# Nanobody variants against a DUF86 domain-containing protein

A phenylalanine on a helix of the target, a DUF86 domain-containing protein, meets an isoleucine and a tryptophan from the starting nanobody. Around it lies a hydrophobic patch bordered by charged and polar residues. All structures here are predicted, and every binding outcome is computed from them rather than measured.

Target sequence: MKRSIDLFISDILENVVLIEESTSKIKKEGLSSDRDLRDATVRRLEIIGEAVKNIPDSFRKLYPNVSWRKIAGFRDIVIHAYFRIDTDIIWNVIKEDIPDLKRKILKIKQDLEK

Starting nanobody: EVQLVESGGGLVQPGGSLRLSCAASGFTFDMYKMSWVRQAPGKGLEWVATITGIWVSTDYVDSVKGRFTISRDNAKKSLYLQMNSLRAEDTAVYYCARGKRGTNTIDYRGQGTLVTVSS

Structure prediction before any mutation:
């Protein structure tokens, strides 16, 4: 396979890490006031959602504790939130959901290496 | 004022099922990670399951995986625990709990609802 599940899982992990690194030392207001950070975060969330869409349902069923459909569908919500300058939902995802996804993706990556 | 009110507990035979509910009020429900914790007679609190607010991502203690399902309805500000294939060891008071933002700790819990699994 030219684009394997391994590559999509790695894309998700890379973008989760980049989000955490770029937002680890800011407050919520820093996301609202820093356009470059906000644009980068939105782009990384979009990449995560797109990678999830490319993972087969048969694989997703092995990890039912990952919210595959919510993550894939979040791309449209992120775009709408960006245009409305309402960062509450994006901020909550960064602080609550991204660390949870990172832990689960690391487990998946470990399983794939066995 | 933050309020968490559990319901749905009762007496059930081993192998049976129960569905617990938690009505939440006084806070922006969908912004908070929510959990079920339980306390068996004479024991300390044990974490059972957690669900995140926006992506609705779930996690479970190993002893309940495959038998319990945590869910939430953000529109109804309600948290649920579907418990199947119940065992005597599941006997406990079950508490709905709100996660403190940005931590793995609990800042509020309800009064609890008793689940007894006995023949």
């Amino acid at each position: 396979m030219k684009r394997s599940i391994d590559l999509f899982i790695s894309d998700i992990l890379e973008n989760v890490v980049l989000i955490e690194e770029s937002t680890s030392k800011i407050k919520k207001e820093g996301l609202s006031s820093d356009r470059d950070l906000r644009d980068a975060t939105v782009r990384r969330l979009e990449i995560i959602g797109e990678a999830v869409k490319n993972i087969p349902d048969s694989f997703r069923k092995l990890y039912p504790n990952v919210s595959w459909r919510k993550i894939a569908g979040f791309r449209d919500i992120v775009i709408h939130a960006y245009f409305r300058i309402d960062t509450d939902i994006i901020w909550n995802v960064i602080k609550e959901d991204i660390p949870d996804l990172k832990r689960k993706i690391l487990k998946i990556k470990q399983d794939l290496e066995k | 004022e933050v309020q968490l009110v559990e319901s749905g507990g009762g007496l059930v035979q081993p192998g049976g099922s129960l569905r617990l509910s938690c009505a939440a009020s006084g806070f922006t429900f969908d912004m908070y990670k929510m959990s079920w914790v339980r306390q068996a007679p004479g024991k300390g609190l044990e974490w059972v399951a957690t669900i995140t607010g926006i992506w609705v991502s779930t996690d479970y203690v190993d002893s309940v995986k495959g038998r319990f399902t945590i869910s939430r309805d953000n529109a109804k500000k309600s948290l649920y625990l579907q418990m199947n294939s119940l065992r005597a060891e599941d006997t406990a008071v079950y508490y709905c709990a709100r996660g403190k933002r940005g931590t793995n700790t609990i800042d509020y819990r309800g009064q609890g609802t008793l689940v007894t699994v006995s023949s």

Numbering is sequential along each chain, not by an antibody scheme. The binder's CDR2 covers the patch with I54 and W55, while CDR1 and CDR3 reach target N92 and E96. Each variant is made from the running best, initially the starting design, and a swap is carried forward only if it improves predicted binding.

## W55->F

Set against the running best, W55->F is predicted to underperform it by a wide margin. Binder W55 nestles among target L45, K70, I71, F74, V93, D97, I98 and L101, with backbone hydrogen bonds to S67 and D97. The variant has no reliable pose, which suggests that phenylalanine, though aromatic, is too small to fill this pocket.

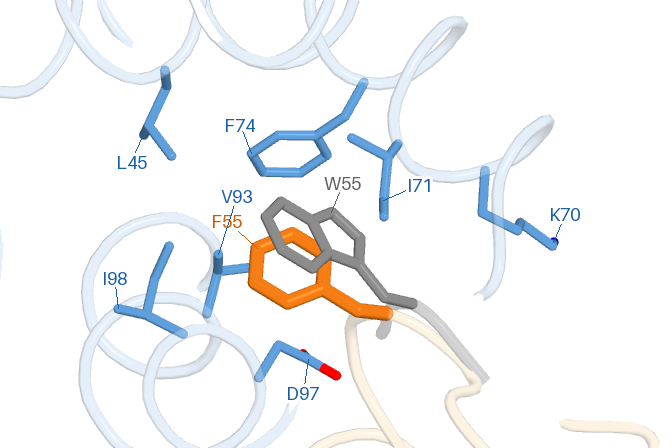
W55->F laid onto the earlier pose near target L45, I71, F74 and V93, with the old side chain gray, the new one orange and target residues blue. Here and below, any dashes link polar atoms that lie close in one sampled model; the text follows the consensus of the predictions, so the two can differ.

## T52->H

Predicted binding by the T52->H variant falls far behind that of the running best. In CDR2, T52 hydrogen-bonds to target D97 and rests against D100. With histidine the binder cannot be placed with confidence, perhaps because the ring is too bulky for the space beside these aspartates.

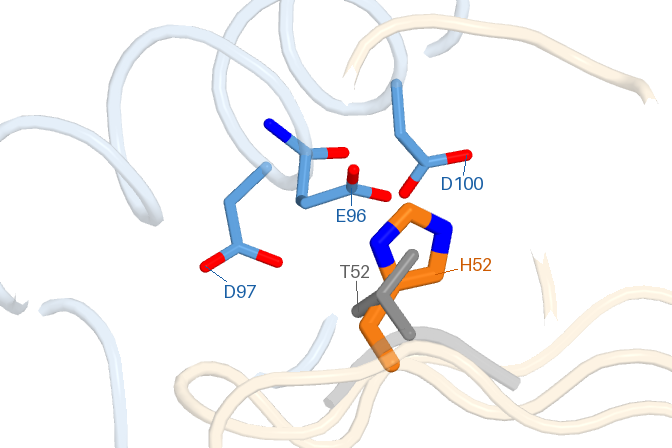
T52->H beside target E96, D97 and D100.

## S57->R

S57->R is predicted to weaken binding greatly. This CDR2 serine hydrogen-bonds to target D100, K104 and the backbone of N65, and its own backbone bonds to S67. No dependable complex emerges with arginine, whose long, positive side chain may be hard to accommodate near target K104.

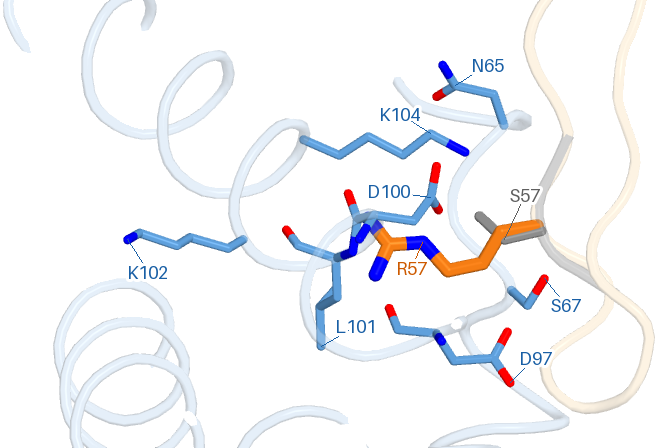
S57->R laid onto the earlier pose, with target N65, S67, D100 and K104.

## D59->E

Between D59->E and the running best, the predicted advantage goes to the running best. D59, at the end of CDR2, forms a salt bridge with target R103 while lying near the like charge of D100. Glutamate keeps the charge and adds a methylene, yet its pose is uncertain, so charge alone does not seem to account for the fit of aspartate.

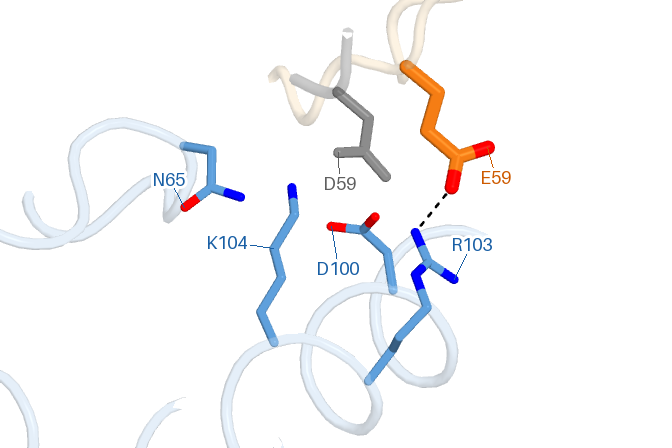
D59->E with target N65, D100, R103 and K104.

## M31->S

The M31->S swap roughly matches the running best in predicted binding and is not kept. In CDR1, M31 lies against target D88, I89 and N92, whereas serine makes a hydrogen bond to N92. Among other shifts, the salt bridge to target E96 passes from binder K33 to R101, and binder I54 and D59 gain hydrogen bonds. Polar gains may balance the lost packing.

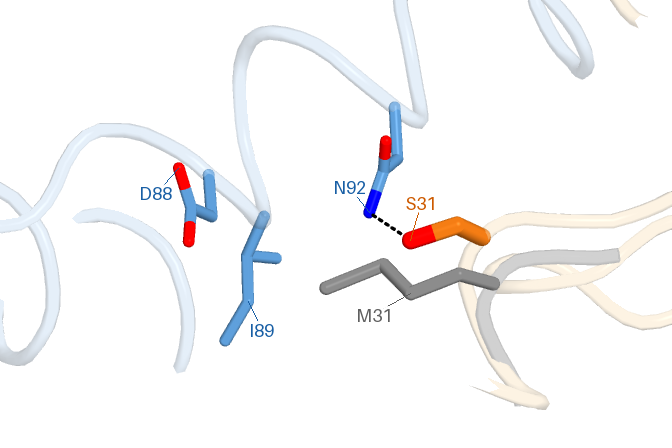
M31->S next to target D88, I89 and N92.

## V56->S

Modelled binding by the V56->S variant surpasses that of the running best, and the swap is carried forward. Like valine, serine at this CDR2 position touches target K70 and makes a backbone hydrogen bond to S67. It adds a hydrogen bond to K70, while binder R101 comes near the like charge of target K28. A smaller, less hydrophobic residue plausibly suits this polar rim of the pocket.

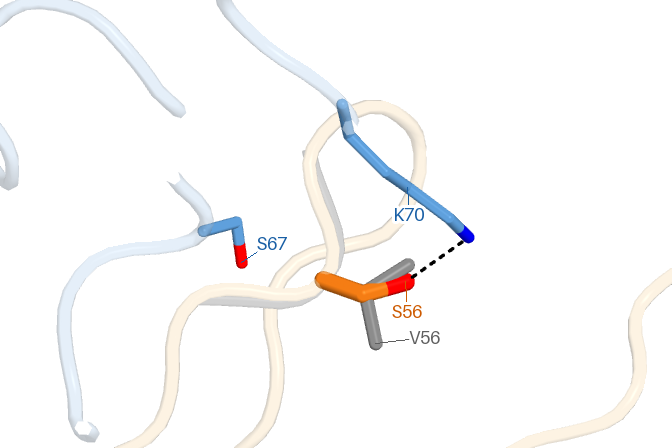
V56->S with target S67 and K70.

## D59->R

D59->R has little effect on predicted binding, so aspartate stays. In the running best, binder D59 bridges to target R103 and K104; arginine loses those bridges and puts a positive charge near R103. Elsewhere, binder R101 gains a salt bridge to target D88, and binder S57 trades its bond to S67 for contacts with D97 and D100. These adjustments may offset the charge reversal.

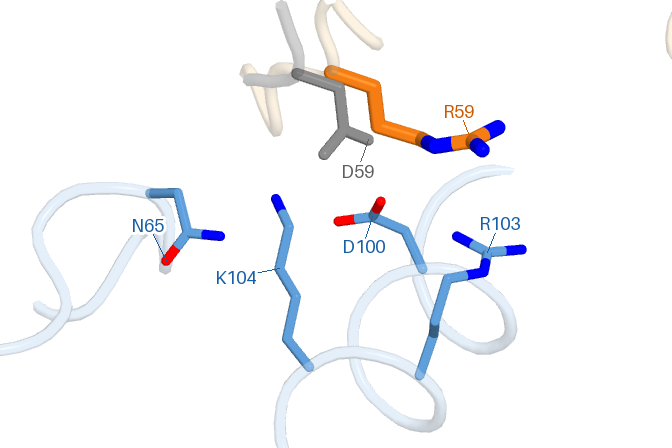
D59->R near target D100, R103 and K104.

## G53->P

G53->P versus the running best gives the predicted advantage to the variant, which takes its place. G53 in CDR2 has no persistent target contact, but proline leans on target E96. Its neighbors T52 and I54 gain contacts with target D100 and D97 respectively, although binder M31 loses contacts with D88, I89 and N92. Besides adding surface, the proline ring may hold the loop in a shape that fits the helix.

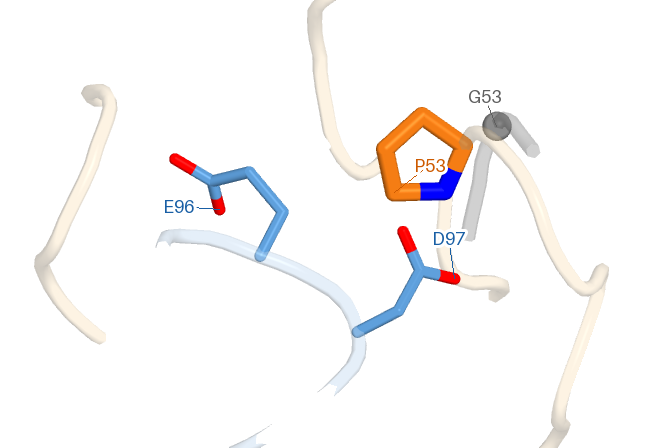
G53->P beside target E96 and D97.

## S57->D

Compared with the running best, S57->D is predicted to perform far worse. Binder S57 now contributes a backbone hydrogen bond to target S67, and with aspartate no convincing binding arrangement appears. A carboxylate close to target D97 and D100 would probably be repelled, and would be costly to strip of water.

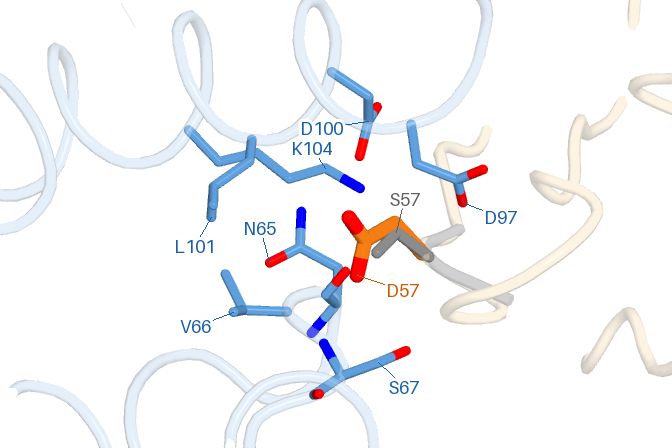
S57->D laid onto the earlier pose, with target S67, D97, D100 and K104.

## T58->V

Computed binding by the T58->V variant resembles that of the running best, and threonine is retained. This CDR2 residue uses its backbone to hydrogen-bond with target K104 and the backbone of N65. Valine, similar in shape, preserves these bonds and adds packing against N65, so the threonine hydroxyl appears dispensable.

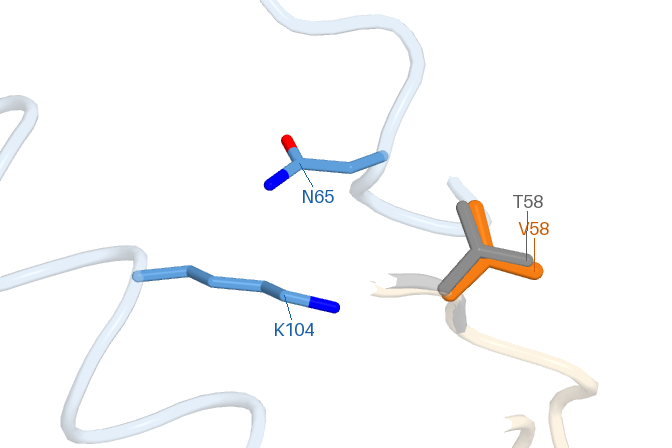
T58->V with target N65 and K104.

## S57->L

S57->L leaves predicted binding about the same and is not adopted. In place of serine's backbone bond to target S67, leucine fits against V66, D100, L101 and K104. Binder T52 gains packing with target D97, while binder I54 loses touch with I89. Since a larger neutral residue is tolerated, charge is a likelier explanation than size alone for the arginine and aspartate results.

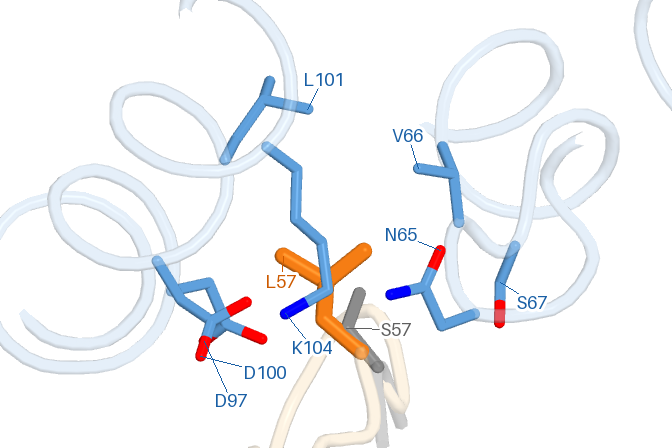
S57->L among target V66, D100, L101 and K104.

## W55->P

When W55->P is weighed against the running best, the prediction heavily favors the running best. Proline has nothing like the indole's reach toward target L45, I71, F74 and I98, and it also removes a backbone NH. The variant lacks a trustworthy pose, consistent with an emptied pocket and possibly a distorted CDR2.

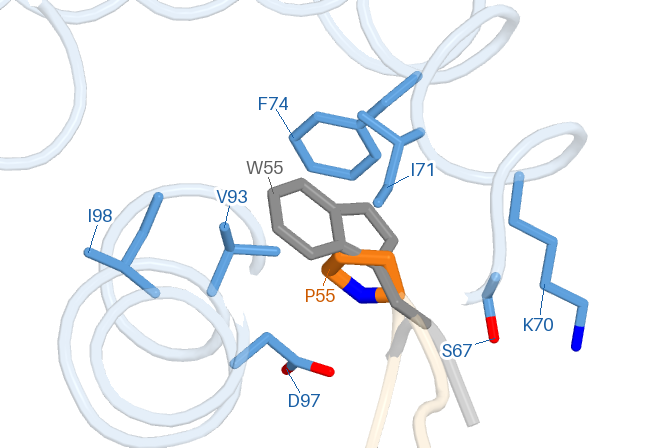
W55->P laid onto the earlier pose, with target I71, F74, V93 and I98.

## T52->S

The T52->S swap is predicted to underperform the running best severely. Serine retains a hydroxyl that could bond to target D97 as binder T52 does, yet the complex is no longer modelled with confidence. Threonine's methyl group may supply the packing against target D100 or orient the hydroxyl. Together with the histidine result, this suggests a closely fitted space.

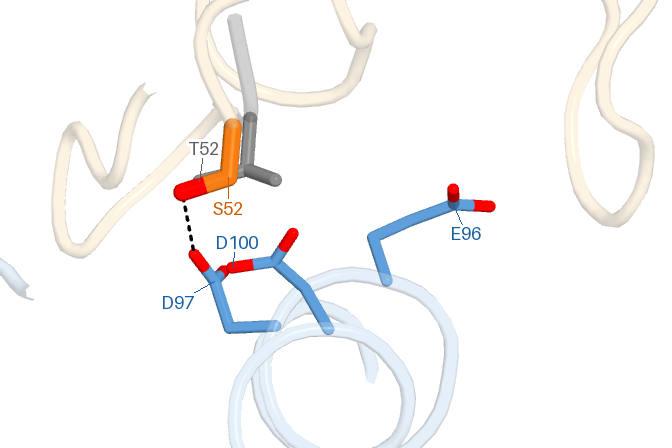
T52->S with target E96, D97 and D100.

## G102->A

Expected binding by the G102->A variant trails far behind that of the running best. G102 in CDR3 makes a backbone hydrogen bond to target E96, and alanine leaves the binder without a well-defined placement. The bond may require a close approach or a backbone conformation that a side chain hinders.

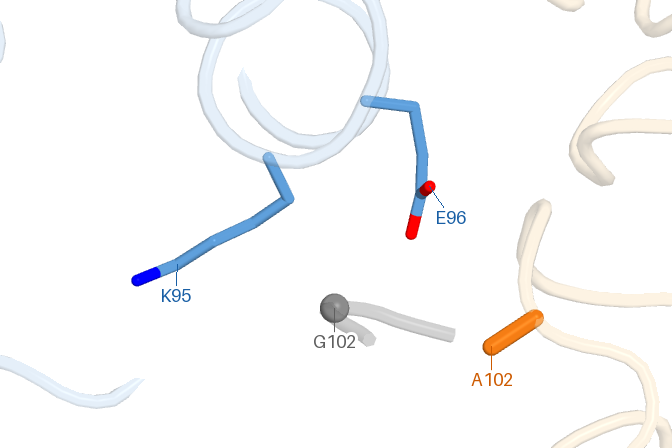
G102->A laid onto the earlier pose, beside target K95 and E96.

## W55->L and R101->N

Together, W55->L and R101->N sharply weaken predicted binding. Binder W55 fills the hydrophobic pocket, while R101 in CDR3 hydrogen-bonds to target N92 and forms a salt bridge with E96. The variant yields no reliable pose. Losing the indole is a plausible cause given the other W55 swaps, but the effects of these changes cannot be separated.

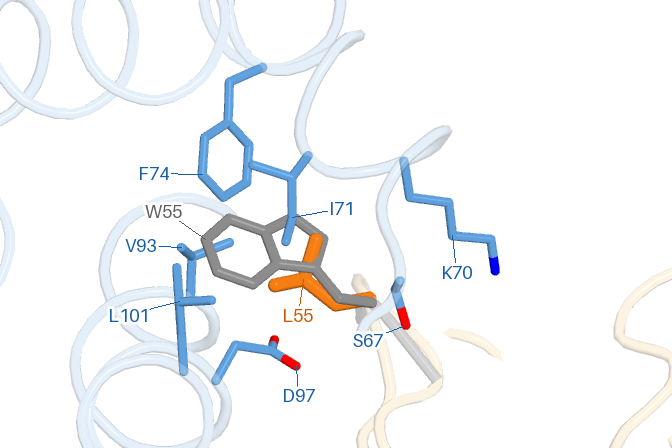
W55->L among target I71, F74, V93 and L101.

## D30->N and M31->S

For D30->N with M31->S versus the running best, the predicted advantage lies with the variant, and both swaps are carried forward. Before the change, CDR1 residue D30 only grazes target N92 and M31 rests against it. Afterward, N30 hydrogen-bonds to N92 through its backbone and S31 also bonds to it, while binder I54 loses packing with target D97.

Neutral polar partners seem to suit the N92 amide. M31->S alone makes little difference in an earlier background and D30->N is not tested alone, so the gain belongs to the pair.

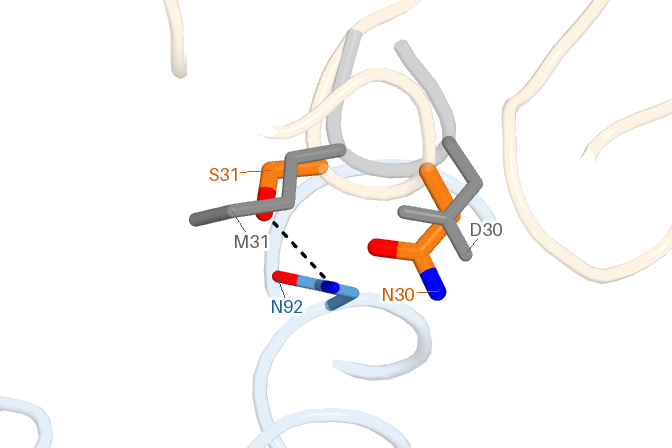
D30->N and M31->S with target N92.

## G102->S

Against the running best, G102->S is predicted to fall short. The backbone bond from binder G102 to target E96 disappears, and serine finds no lasting contact to replace it. As with alanine, even a small side chain appears to disturb this part of CDR3.

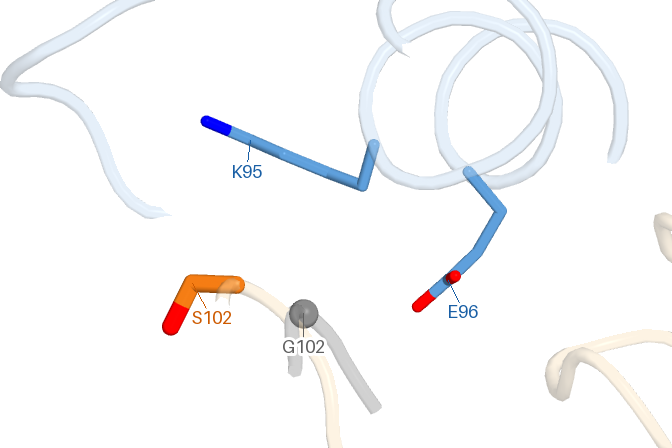
G102->S near target K95 and E96.

## D59->I

Modelled binding by the D59->I variant lags far behind that of the running best. Isoleucine cannot form the salt bridges that binder D59 makes with target R103 and K104, and no credible pose results. Because arginine is tolerated here, the trouble may be a branched hydrophobic group in charged surroundings. The contacts do not explain why glutamate fares poorly when arginine does not.

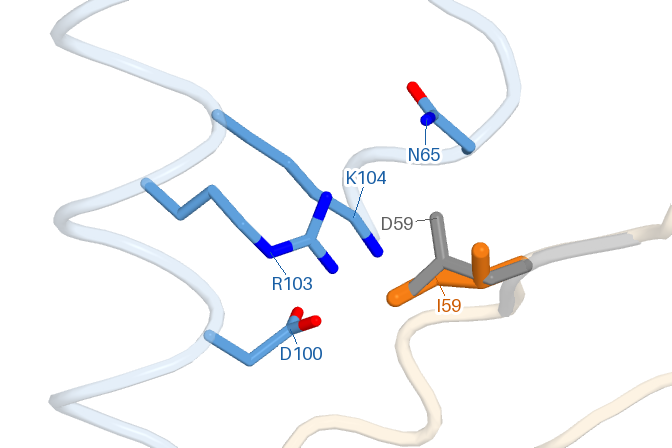
D59->I laid onto the earlier pose, with target D100, R103 and K104.

## S56->G

S56->G has no appreciable effect on predicted binding, and serine stays. Glycine keeps the backbone bond to target S67 but gives up the hydrogen bond and packing with K70. The earlier gain at binder position 56 may therefore owe more to removing valine than to bonding with the lysine.

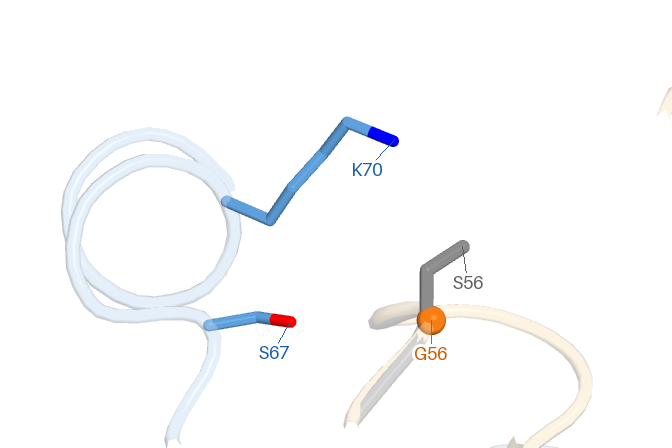
S56->G beside target S67 and K70.

## The overall best design

The best design carries D30->N, M31->S, G53->P and V56->S. It is predicted to bind far better than the starting nanobody, and its interface is modelled with confidence.

Final sequence: EVQLVESGGGLVQPGGSLRLSCAASGFTFNSYKMSWVRQAPGKGLEWVATITPIWSSTDYVDSVKGRFTISRDNAKKSLYLQMNSLRAEDTAVYYCARGKRGTNTIDYRGQGTLVTVSS

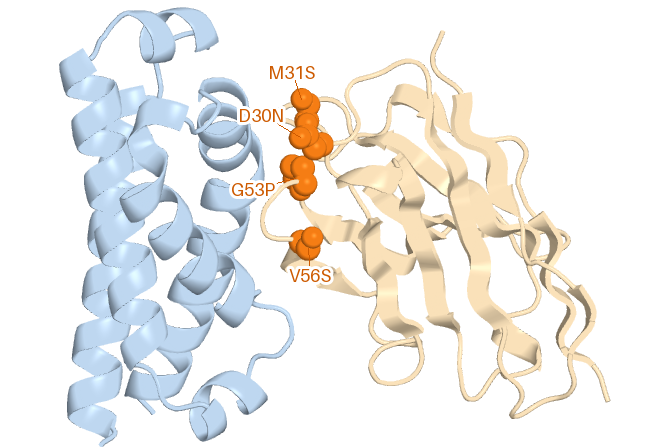
The whole final complex, with the target pale blue, the binder pale orange and the side chains that differ from the start as orange spheres.

## What this target wants from a binder

The predictions favor an interface carried by CDR2, with W55 in the pocket lined by target L45, I71, F74, V93, I98 and L101, and I54 packed alongside. They also favor threonine at binder position 52 against target D97 and D100, proline at 53 against E96, and glycine at 102 for its backbone bond to E96. At the rim, they prefer serine or glycine to valine at binder position 56, and the neutral polar pair N30 and S31 facing target N92.

There is some latitude in the binder: position 57 accepts serine or leucine, 58 threonine or valine, and 59 aspartate or arginine. The predictions argue against shrinking W55, replacing T52 with histidine or serine, adding a side chain at 102, placing a charge at 57, or putting glutamate or isoleucine at 59.